Side-chain preferences of a minibinder against a phage tail protein

A surface that mixes hydrocarbon with charge poses a double problem for a binder, which must cover the nonpolar groups without stripping charged neighbours of water and leaving them unpaired. The site considered here, on a phage tail protein, was of this kind: leucines, a proline and a tryptophan lay among arginines and lysines, on a surface built from helix, strand and loop. All structures and binding effects described below were inferred by computation rather than observed in experiments.

The target sequence was: MTERTLADADPVSELLAWLQQSTGVADALGGPGRVSGIPEAPWPHLVVTHGPGGDLRDLTWATSPEVTLELHGDPGGWPGRAELRRILLLCATAAKKVVEAPHVPGLPVISGIAPSGTLIWSPLVDGQPRWILTLAVTIHP

The starting binder, of 63 residues, was: SNLYYLVTSDEMYAFESIEKMEEFEKRLREKYPEYFPDGDFDDNIPDKKIEKLYKEFIKELEQ

In silico complex, binder last:
Amino acid sequence: MTERTLADADPVSELLAWLQQSTGVADALGGPGRVSGIPEAPWPHLVVTHGPGGDLRDLTWATSPEVTLELHGDPGGWPGRAELRRILLLCATAAKKVVEAPHVPGLPVISGIAPSGTLIWSPLVDGQPRWILTLAVTIHP
Amino acid sequence: SNLYYLVTSDEMYAFESIEKMEEFEKRLREKYPEYFPDGDFDDNIPDKKIEKLYKEFIKELEQ
């Protein structure tokens, strides 16, 4: 086993694992265990998923894949919009630092993080607070 | 080092503290209020203008 393809380098899995182990993210969210692929309590909760258009690694190999960060607040409406945005910026800070992570043999390497649009306030129909940020990720198998 | 980033549509701007990041954002809002119609939530400012103000802000901090 000597080489991995771009299809083998899943930016969502890699960035999710990175954010899950980040003490800065846990501190910003108010505790551990608040980062996953689905929205769930305790709140605030950071959801890491493929960006709009899904997993495009197989379609356009010259295009950086996108990862979406969704930060959900409590269904009761807390923290407020401005504080929730501040928390997402702290999570984005942690995400950017993945490019400084030590290389781990056998694992994909993220060498770049850039925004793919600004933060978007997008509360759920029931009023649950949510901010969304999509990142373009440069990743190498 | 503990860098903090303000995210725009095209760039992530680094600051040495969250307080400095928030001070810069306040400066953006004050200088370009036409781009903040809903207050604190969106920045639609062209990145050229943000970059110029960012360079000025960082230069002031170095003094």

In the starting model, the binder's first strand lay across the target. Tyr4 rested on target Leu90, Tyr5 made a backbone hydrogen bond to Thr93 and packed against Thr93 and Lys96, and Val7 met Leu89, Pro115, Leu119 and Leu133. Met12, on the second strand, touched target Ala92, Lys96 and Pro115. From the binder's first helix, Ile18 contacted target Arg86 and Leu90, Met21 contacted Leu89, and Glu22 and Glu25 formed salt bridges with Arg86 and Arg85, respectively. In the loops, binder Ser9 and Asp43 were hydrogen-bonded to target Gly117 and Thr118. Each variant was built on, and compared with, the best design so far, termed the reference. All mutations refer to the binder.

Predicted binding deteriorated after T8Y/E25Q/D43S. In the starting design, Thr8 on the first strand had only grazed target Pro115, Gly117 and Thr118, while Glu25 and Asp43 had made polar links to Arg85 and Thr118. The variant could not be placed reliably on the target, so its contacts were unknown. Glutamine lacks the charge needed for a salt bridge, which may have contributed, but the bulkier tyrosine and shorter serine could also have been responsible.

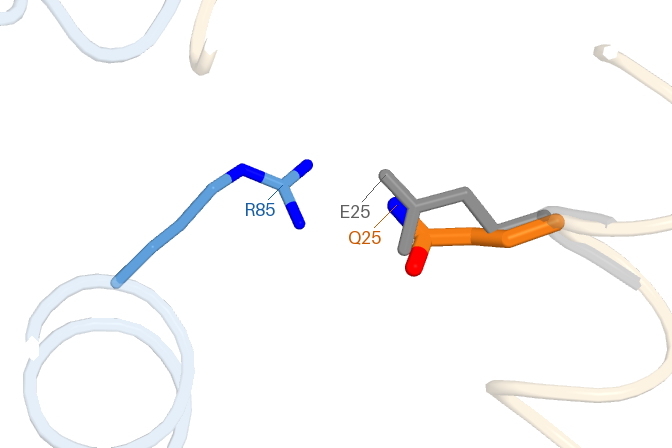
E25Q near target Arg85, with the variant laid onto the earlier design's pose; in the close-ups, the old side chain is gray, the new one orange and the target's residues blue. Throughout, dashed lines are the polar contacts of just the one model drawn; the text goes by what most predictions agree on, which may be fewer bonds.

Carrying I18V/E25R, the binder was likewise impaired in modelled binding, and again no dependable pose emerged. Valine offered less hydrocarbon where Ile18 had packed against target Arg86 and Leu90, and arginine put a positive charge where Glu25 had paired with Arg85. Looser packing and repulsion were both plausible causes.

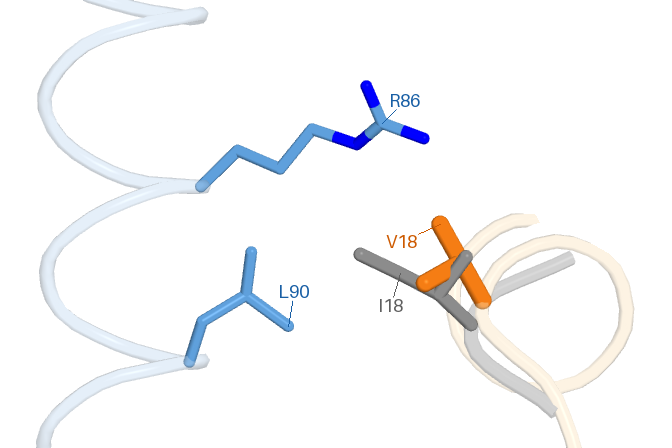
I18V with target Arg86 and Leu90, the variant laid onto the earlier design's pose.

Incorporating D10G/M12W boosted the predicted affinity. Trp12 retained the methionine's contacts with target Ala92, Lys96 and Pro115, extended to Ile113, Ala114 and Leu135, and formed a hydrogen bond to the backbone of Ile113. An indole combines a broad nonpolar face with an NH donor, which appeared to suit a hydrophobic patch with an accessible backbone. Loop position 10 only brushed Pro115 with either residue, and the backbone bond from binder Ser9 to target Gly117 was lost. The contacts pointed to the tryptophan, although it was not tested alone. This variant became the reference.

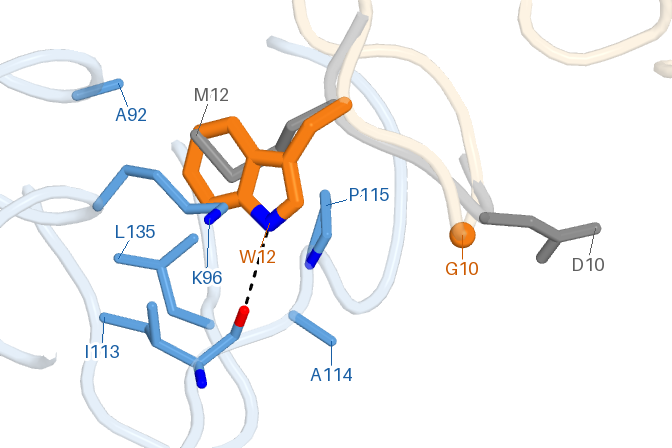
M12W and D10G with target Ala92, Lys96, Ile113, Ala114, Pro115 and Leu135.

Next to the reference, the Y4H/M21F/E22Q variant was predicted to bind far worse, and its position on the target was uncertain. The mutations placed a more polar ring at the contact with target Leu90, exchanged a flexible chain for a rigid ring at the contact with Leu89, and removed the charge that had paired with Arg86. Their separate costs could not be resolved.

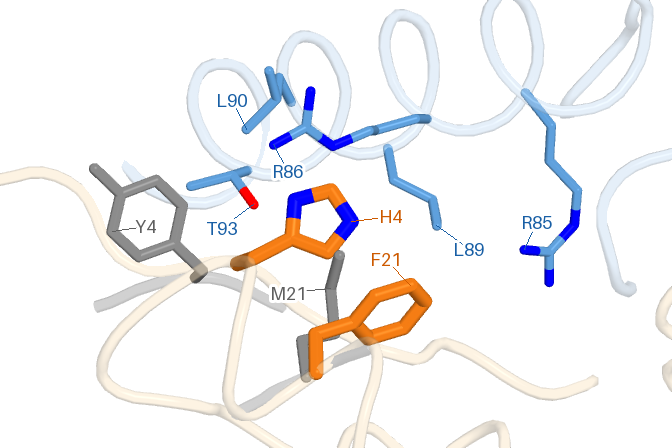
Y4H and M21F with target Arg85, Arg86, Leu89, Leu90 and Thr93, the variant laid onto the earlier design's pose.

The binder carrying L3Q/E25T also fell far short of the reference in computed binding. Leu3, in the loop before the first strand, had bonded through its backbone to target Lys97, an interaction that glutamine could in principle preserve. Threonine, short and neutral, could not reproduce the salt bridge from Glu25 to Arg85. With no trustworthy model of the complex, neither expectation could be checked.

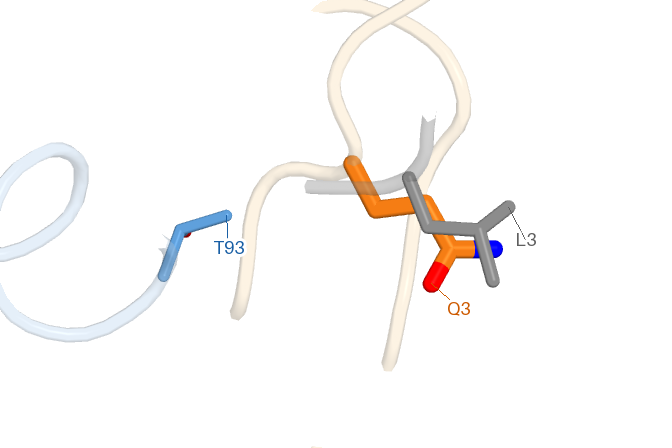
L3Q with target Thr93.

Modelled binding improved after V7I/F41Y. Ile7 met the same target residues as valine, namely Leu89, Pro115, Leu119 and Leu133, and its extra carbon may have filled this nonpolar cluster more completely. In the binder's loop, Phe41 had scarcely reached target Arg85 and Thr118, whereas Tyr41 packed against Arg81, Arg85 and Trp131. A phenol can lie against arginine and tryptophan side chains while its hydroxyl tolerates polar surroundings. Binder Met21 lost its contact with Leu89. Either mutation could have supplied the gain, and both were carried forward.

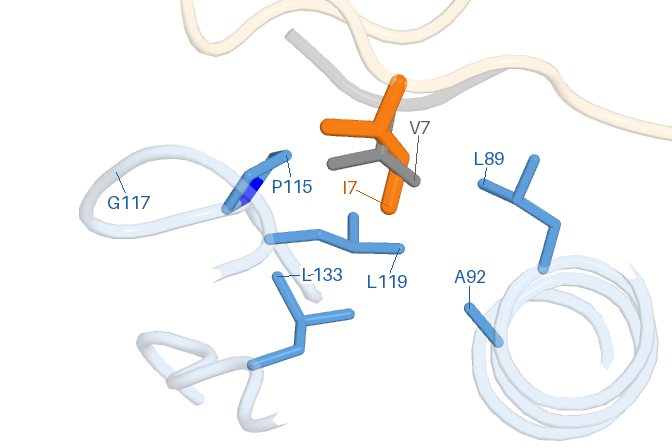
V7I with target Leu89, Ala92, Pro115, Gly117, Leu119 and Leu133.

With W12Q/Y41W, the binder was severely impaired in predicted binding and lacked a well-defined pose. Glutamine could still donate a hydrogen bond, but had no ring to cover the target patch around Ile113, Pro115 and Leu135. Losing that packing was a likely cause, although a larger ring had simultaneously replaced the tyrosine that lay against Arg81, Arg85 and Trp131.

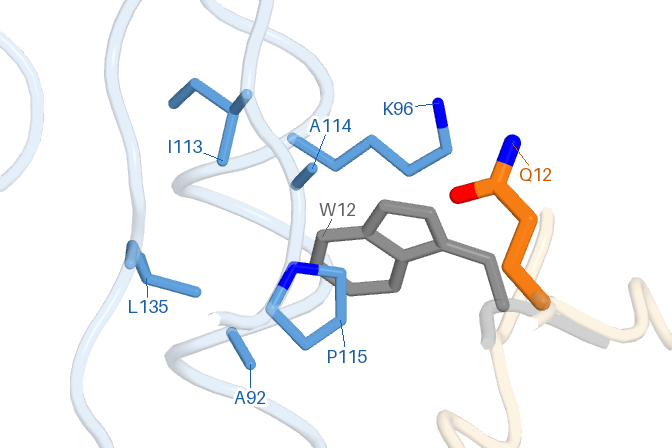
W12Q with target Ala92, Lys96, Ile113, Ala114, Pro115 and Leu135, the variant laid onto the earlier design's pose.

Introducing E25N/Y41H reduced the computed affinity. Asn25 made only marginal contact with target Arg85, and the salt bridge was gone. His41 gave up the tyrosine's partners, instead packing on target Thr118 and bonding to the backbone of Leu119. Binder Asp42 gained a hydrogen bond to Thr118, while binder Arg29 came close to the like charge of Arg85. The new hydrogen bonds apparently did not compensate for the poorer environment around Arg85.

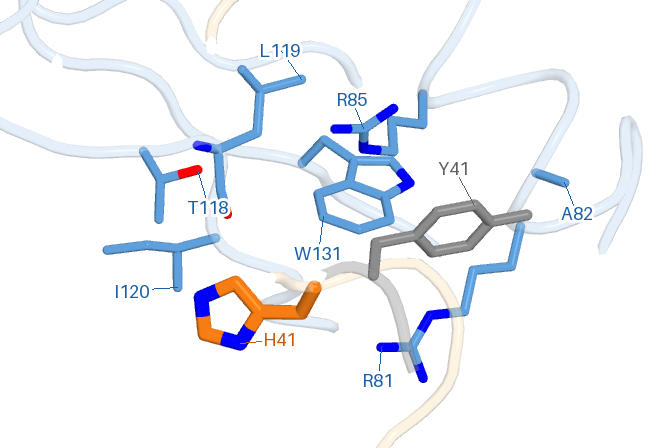
Y41H with target Arg81, Ala82, Arg85, Thr118, Leu119, Ile120 and Trp131.

Relative to the reference, the L3F variant was predicted to bind worse. The backbone hydrogen bond to target Lys97 persisted, and binder Ser1 gained one to target Glu100. The contacts therefore did not explain the decline, which in this case belonged to a single mutation.

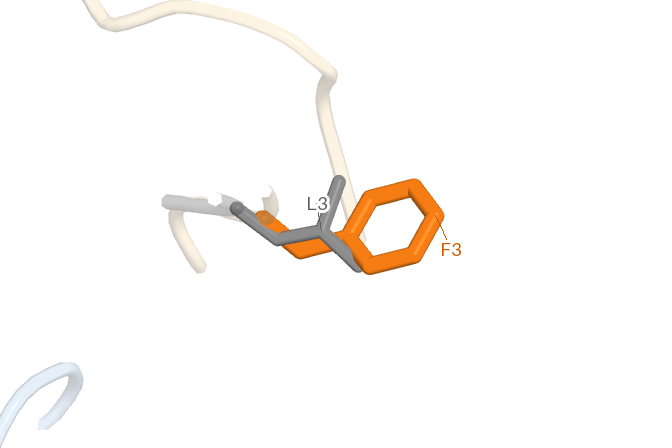
L3F, with no target residue close enough to be drawn.

The binder bearing L3K/E25Q underperformed the reference by a wide margin in modelled binding. Lys3 kept the backbone bond to target Lys97, and Gln25 held Arg85 by a hydrogen bond in place of the salt bridge. A neutral amide is generally a weaker partner for arginine than a carboxylate, and an added lysine may have been unwelcome near a basic surface. Because phenylalanine had also been unfavorable at position 3, the loss of leucine itself may have mattered.

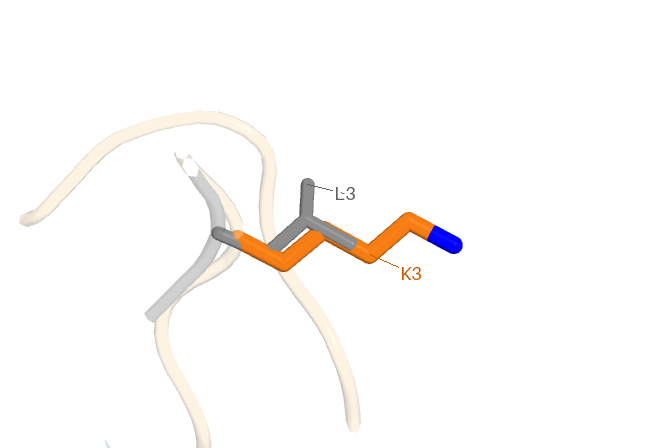
L3K, with no target residue near enough to be drawn.

Predicted binding improved after Y4I. Like the tyrosine, Ile4 packed from the first strand against target Leu90. Binder Ile18 and Met21 regained contact with Arg86 and Leu89, respectively, while Tyr41 lost contact with Arg81. A compact aliphatic side chain may have matched Leu90 better than a polar ring and allowed the binder's helix to settle closer. The gain was attributable to this mutation alone, and it entered the reference.

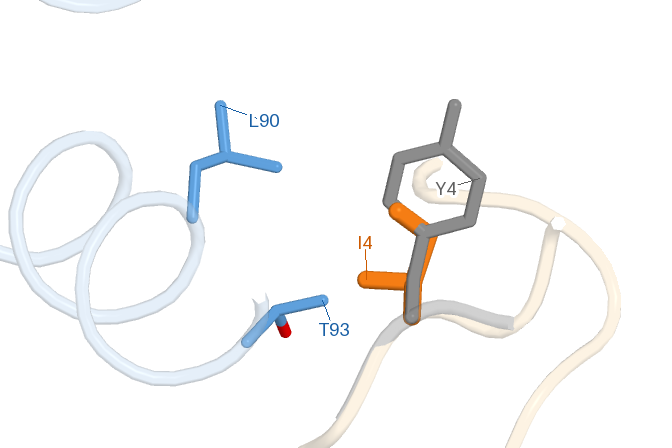
Y4I with target Leu90 and Thr93.

Carrying K20D/D43E/D47S, the binder was improved in computed binding. Loop residue Asp43 by then touched target Thr118 only lightly, whereas the longer Glu43 both hydrogen-bonded to it and packed against it. Positions 20 and 47, in the first and second helices, had no persistent target contact before or after mutation. The glutamate's reach was the most visible explanation, but effects on the binder's charge or fold could not be excluded. All three mutations were retained.

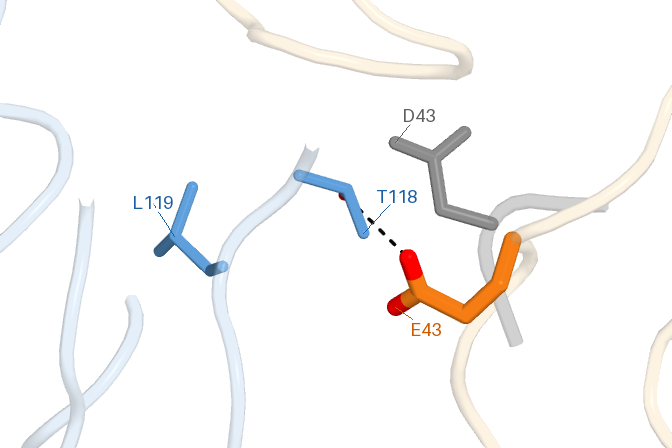
D43E with target Thr118 and Leu119.

Incorporating L3A/W12V sharply reduced the expected affinity. Ala3 maintained the backbone bond to target Lys97. Val12, however, reached only Lys96 and Pro115, relinquishing Ala92, Ile113, Leu135 and the hydrogen bond to Ile113. Binder Ile4 also lost target Leu90, and Ile7 and Met21 lost Leu89. This suggested that the tryptophan helped to seat the wider interface, although the alanine may have shared responsibility.

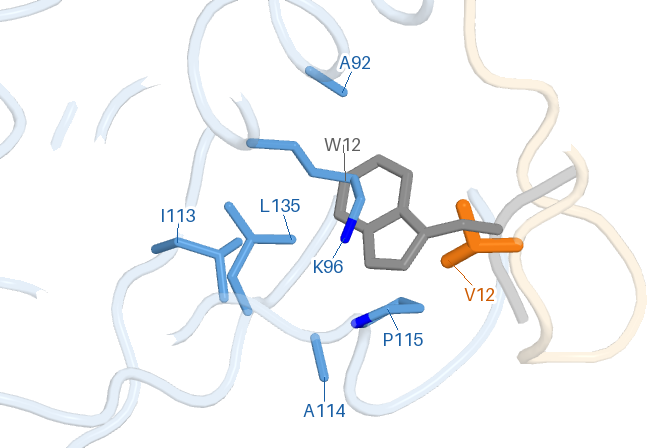
W12V with target Ala92, Lys96, Ile113, Ala114, Pro115 and Leu135.

The D42P variant was predicted to bind about as well as the reference and was not adopted. Asp42 had only skimmed target Thr118, and Pro42 made similarly slight contact with Arg85 and Thr118. This peripheral loop position seemed to tolerate both the loss of charge and a more constrained backbone.

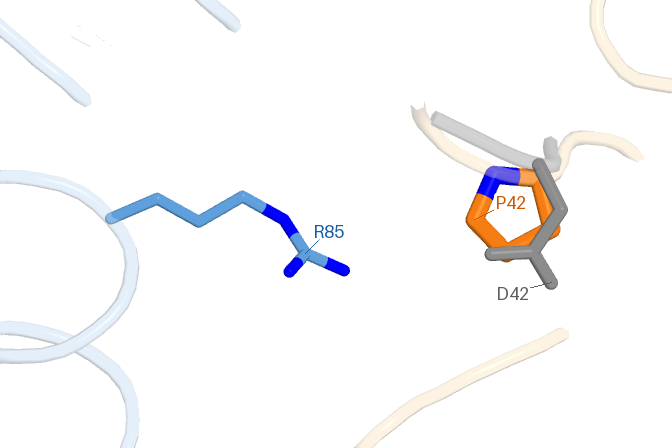
D42P with target Arg85.

The binder carrying Y41W/D42E roughly matched the reference in modelled binding. Trp41 lost most of the tyrosine's packing against target Arg85 and Trp131. Meanwhile, Glu42, unlike the aspartate, formed a salt bridge with target Arg81, as did binder Asp38, and binder Asp40 packed against the same arginine. Gains and losses may have cancelled, and the reference was kept. The result also suggested that W12Q had been the more damaging partner when paired earlier with Y41W.

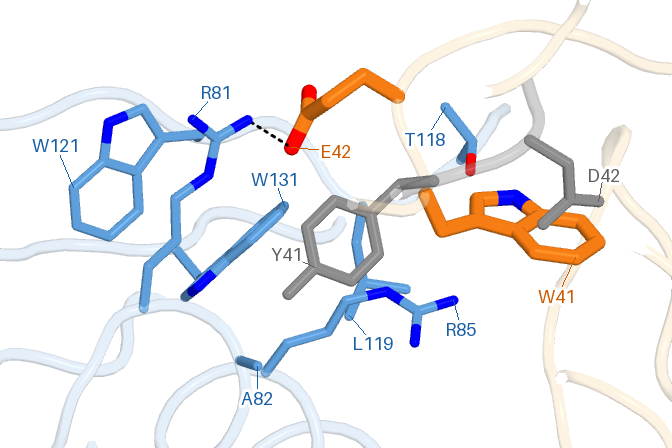
Y41W and D42E with target Arg81, Ala82, Arg85, Thr118, Leu119, Trp121 and Trp131.

Predicted binding deteriorated greatly after Y5D/I18Y/E22Y, and no credible pose was obtained. Aspartate removed the ring that had packed against target Thr93 and Lys96, and is a poor strand former. The new tyrosines added bulk where Ile18 had met Arg86 and Leu90, and removed the charge with which Glu22 had paired with Arg86. Any of these changes could have disrupted the interface.

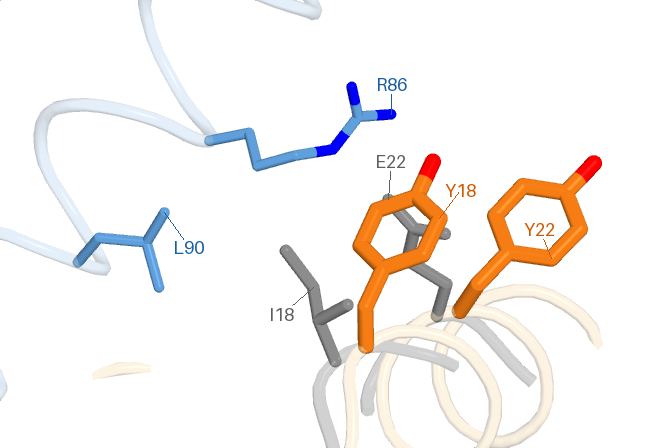
I18Y and E22Y with target Arg86 and Leu90, the variant laid onto the earlier design's pose.

The best design overall thus carried Y4I/V7I/D10G/M12W/K20D/F41Y/D43E/D47S. It was predicted to bind far better than the starting design, through a confidently modelled interface.

Its sequence was: SNLIYLITSGEWYAFESIEDMEEFEKRLREKYPEYFPDGDYDENIPSKKIEKLYKEFIKELEQ

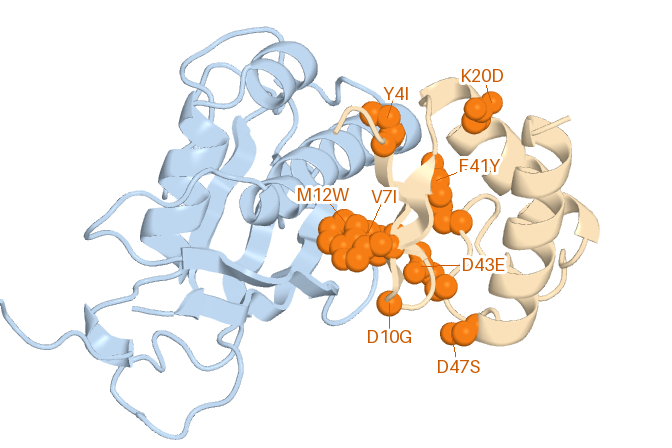
The whole final complex, with the target in pale blue, the binder in pale orange and the side chains that differ from the start as orange spheres.

Taken together, the predictions favored a nonpolar centre bordered by acidic partners for the target's arginines. The centre comprised binder Trp12, covering the patch around target Ile113, Pro115 and Leu135 and bonding to its backbone, Ile7 in the cluster around Leu89, and Ile4 against Leu90. Tyr5 at target Thr93 and Lys96, and Ile18 and Met21 at the target's helical leucines, completed the packing. At the border, the preferred design kept Glu22 and Glu25 opposite Arg86 and Arg85, with Tyr41 against Arg85 and Trp131 and Glu43 reaching Thr118. Position 42 appeared permissive. The predictions argued against a small or polar aliphatic side chain at position 12, against removing either helical glutamate's charge, and against replacing Leu3, whose value the contacts left unexplained. Of these preferences, only those for Ile4 and for leucine over phenylalanine at position 3 rested on isolated mutations; the others were inferred from combined changes.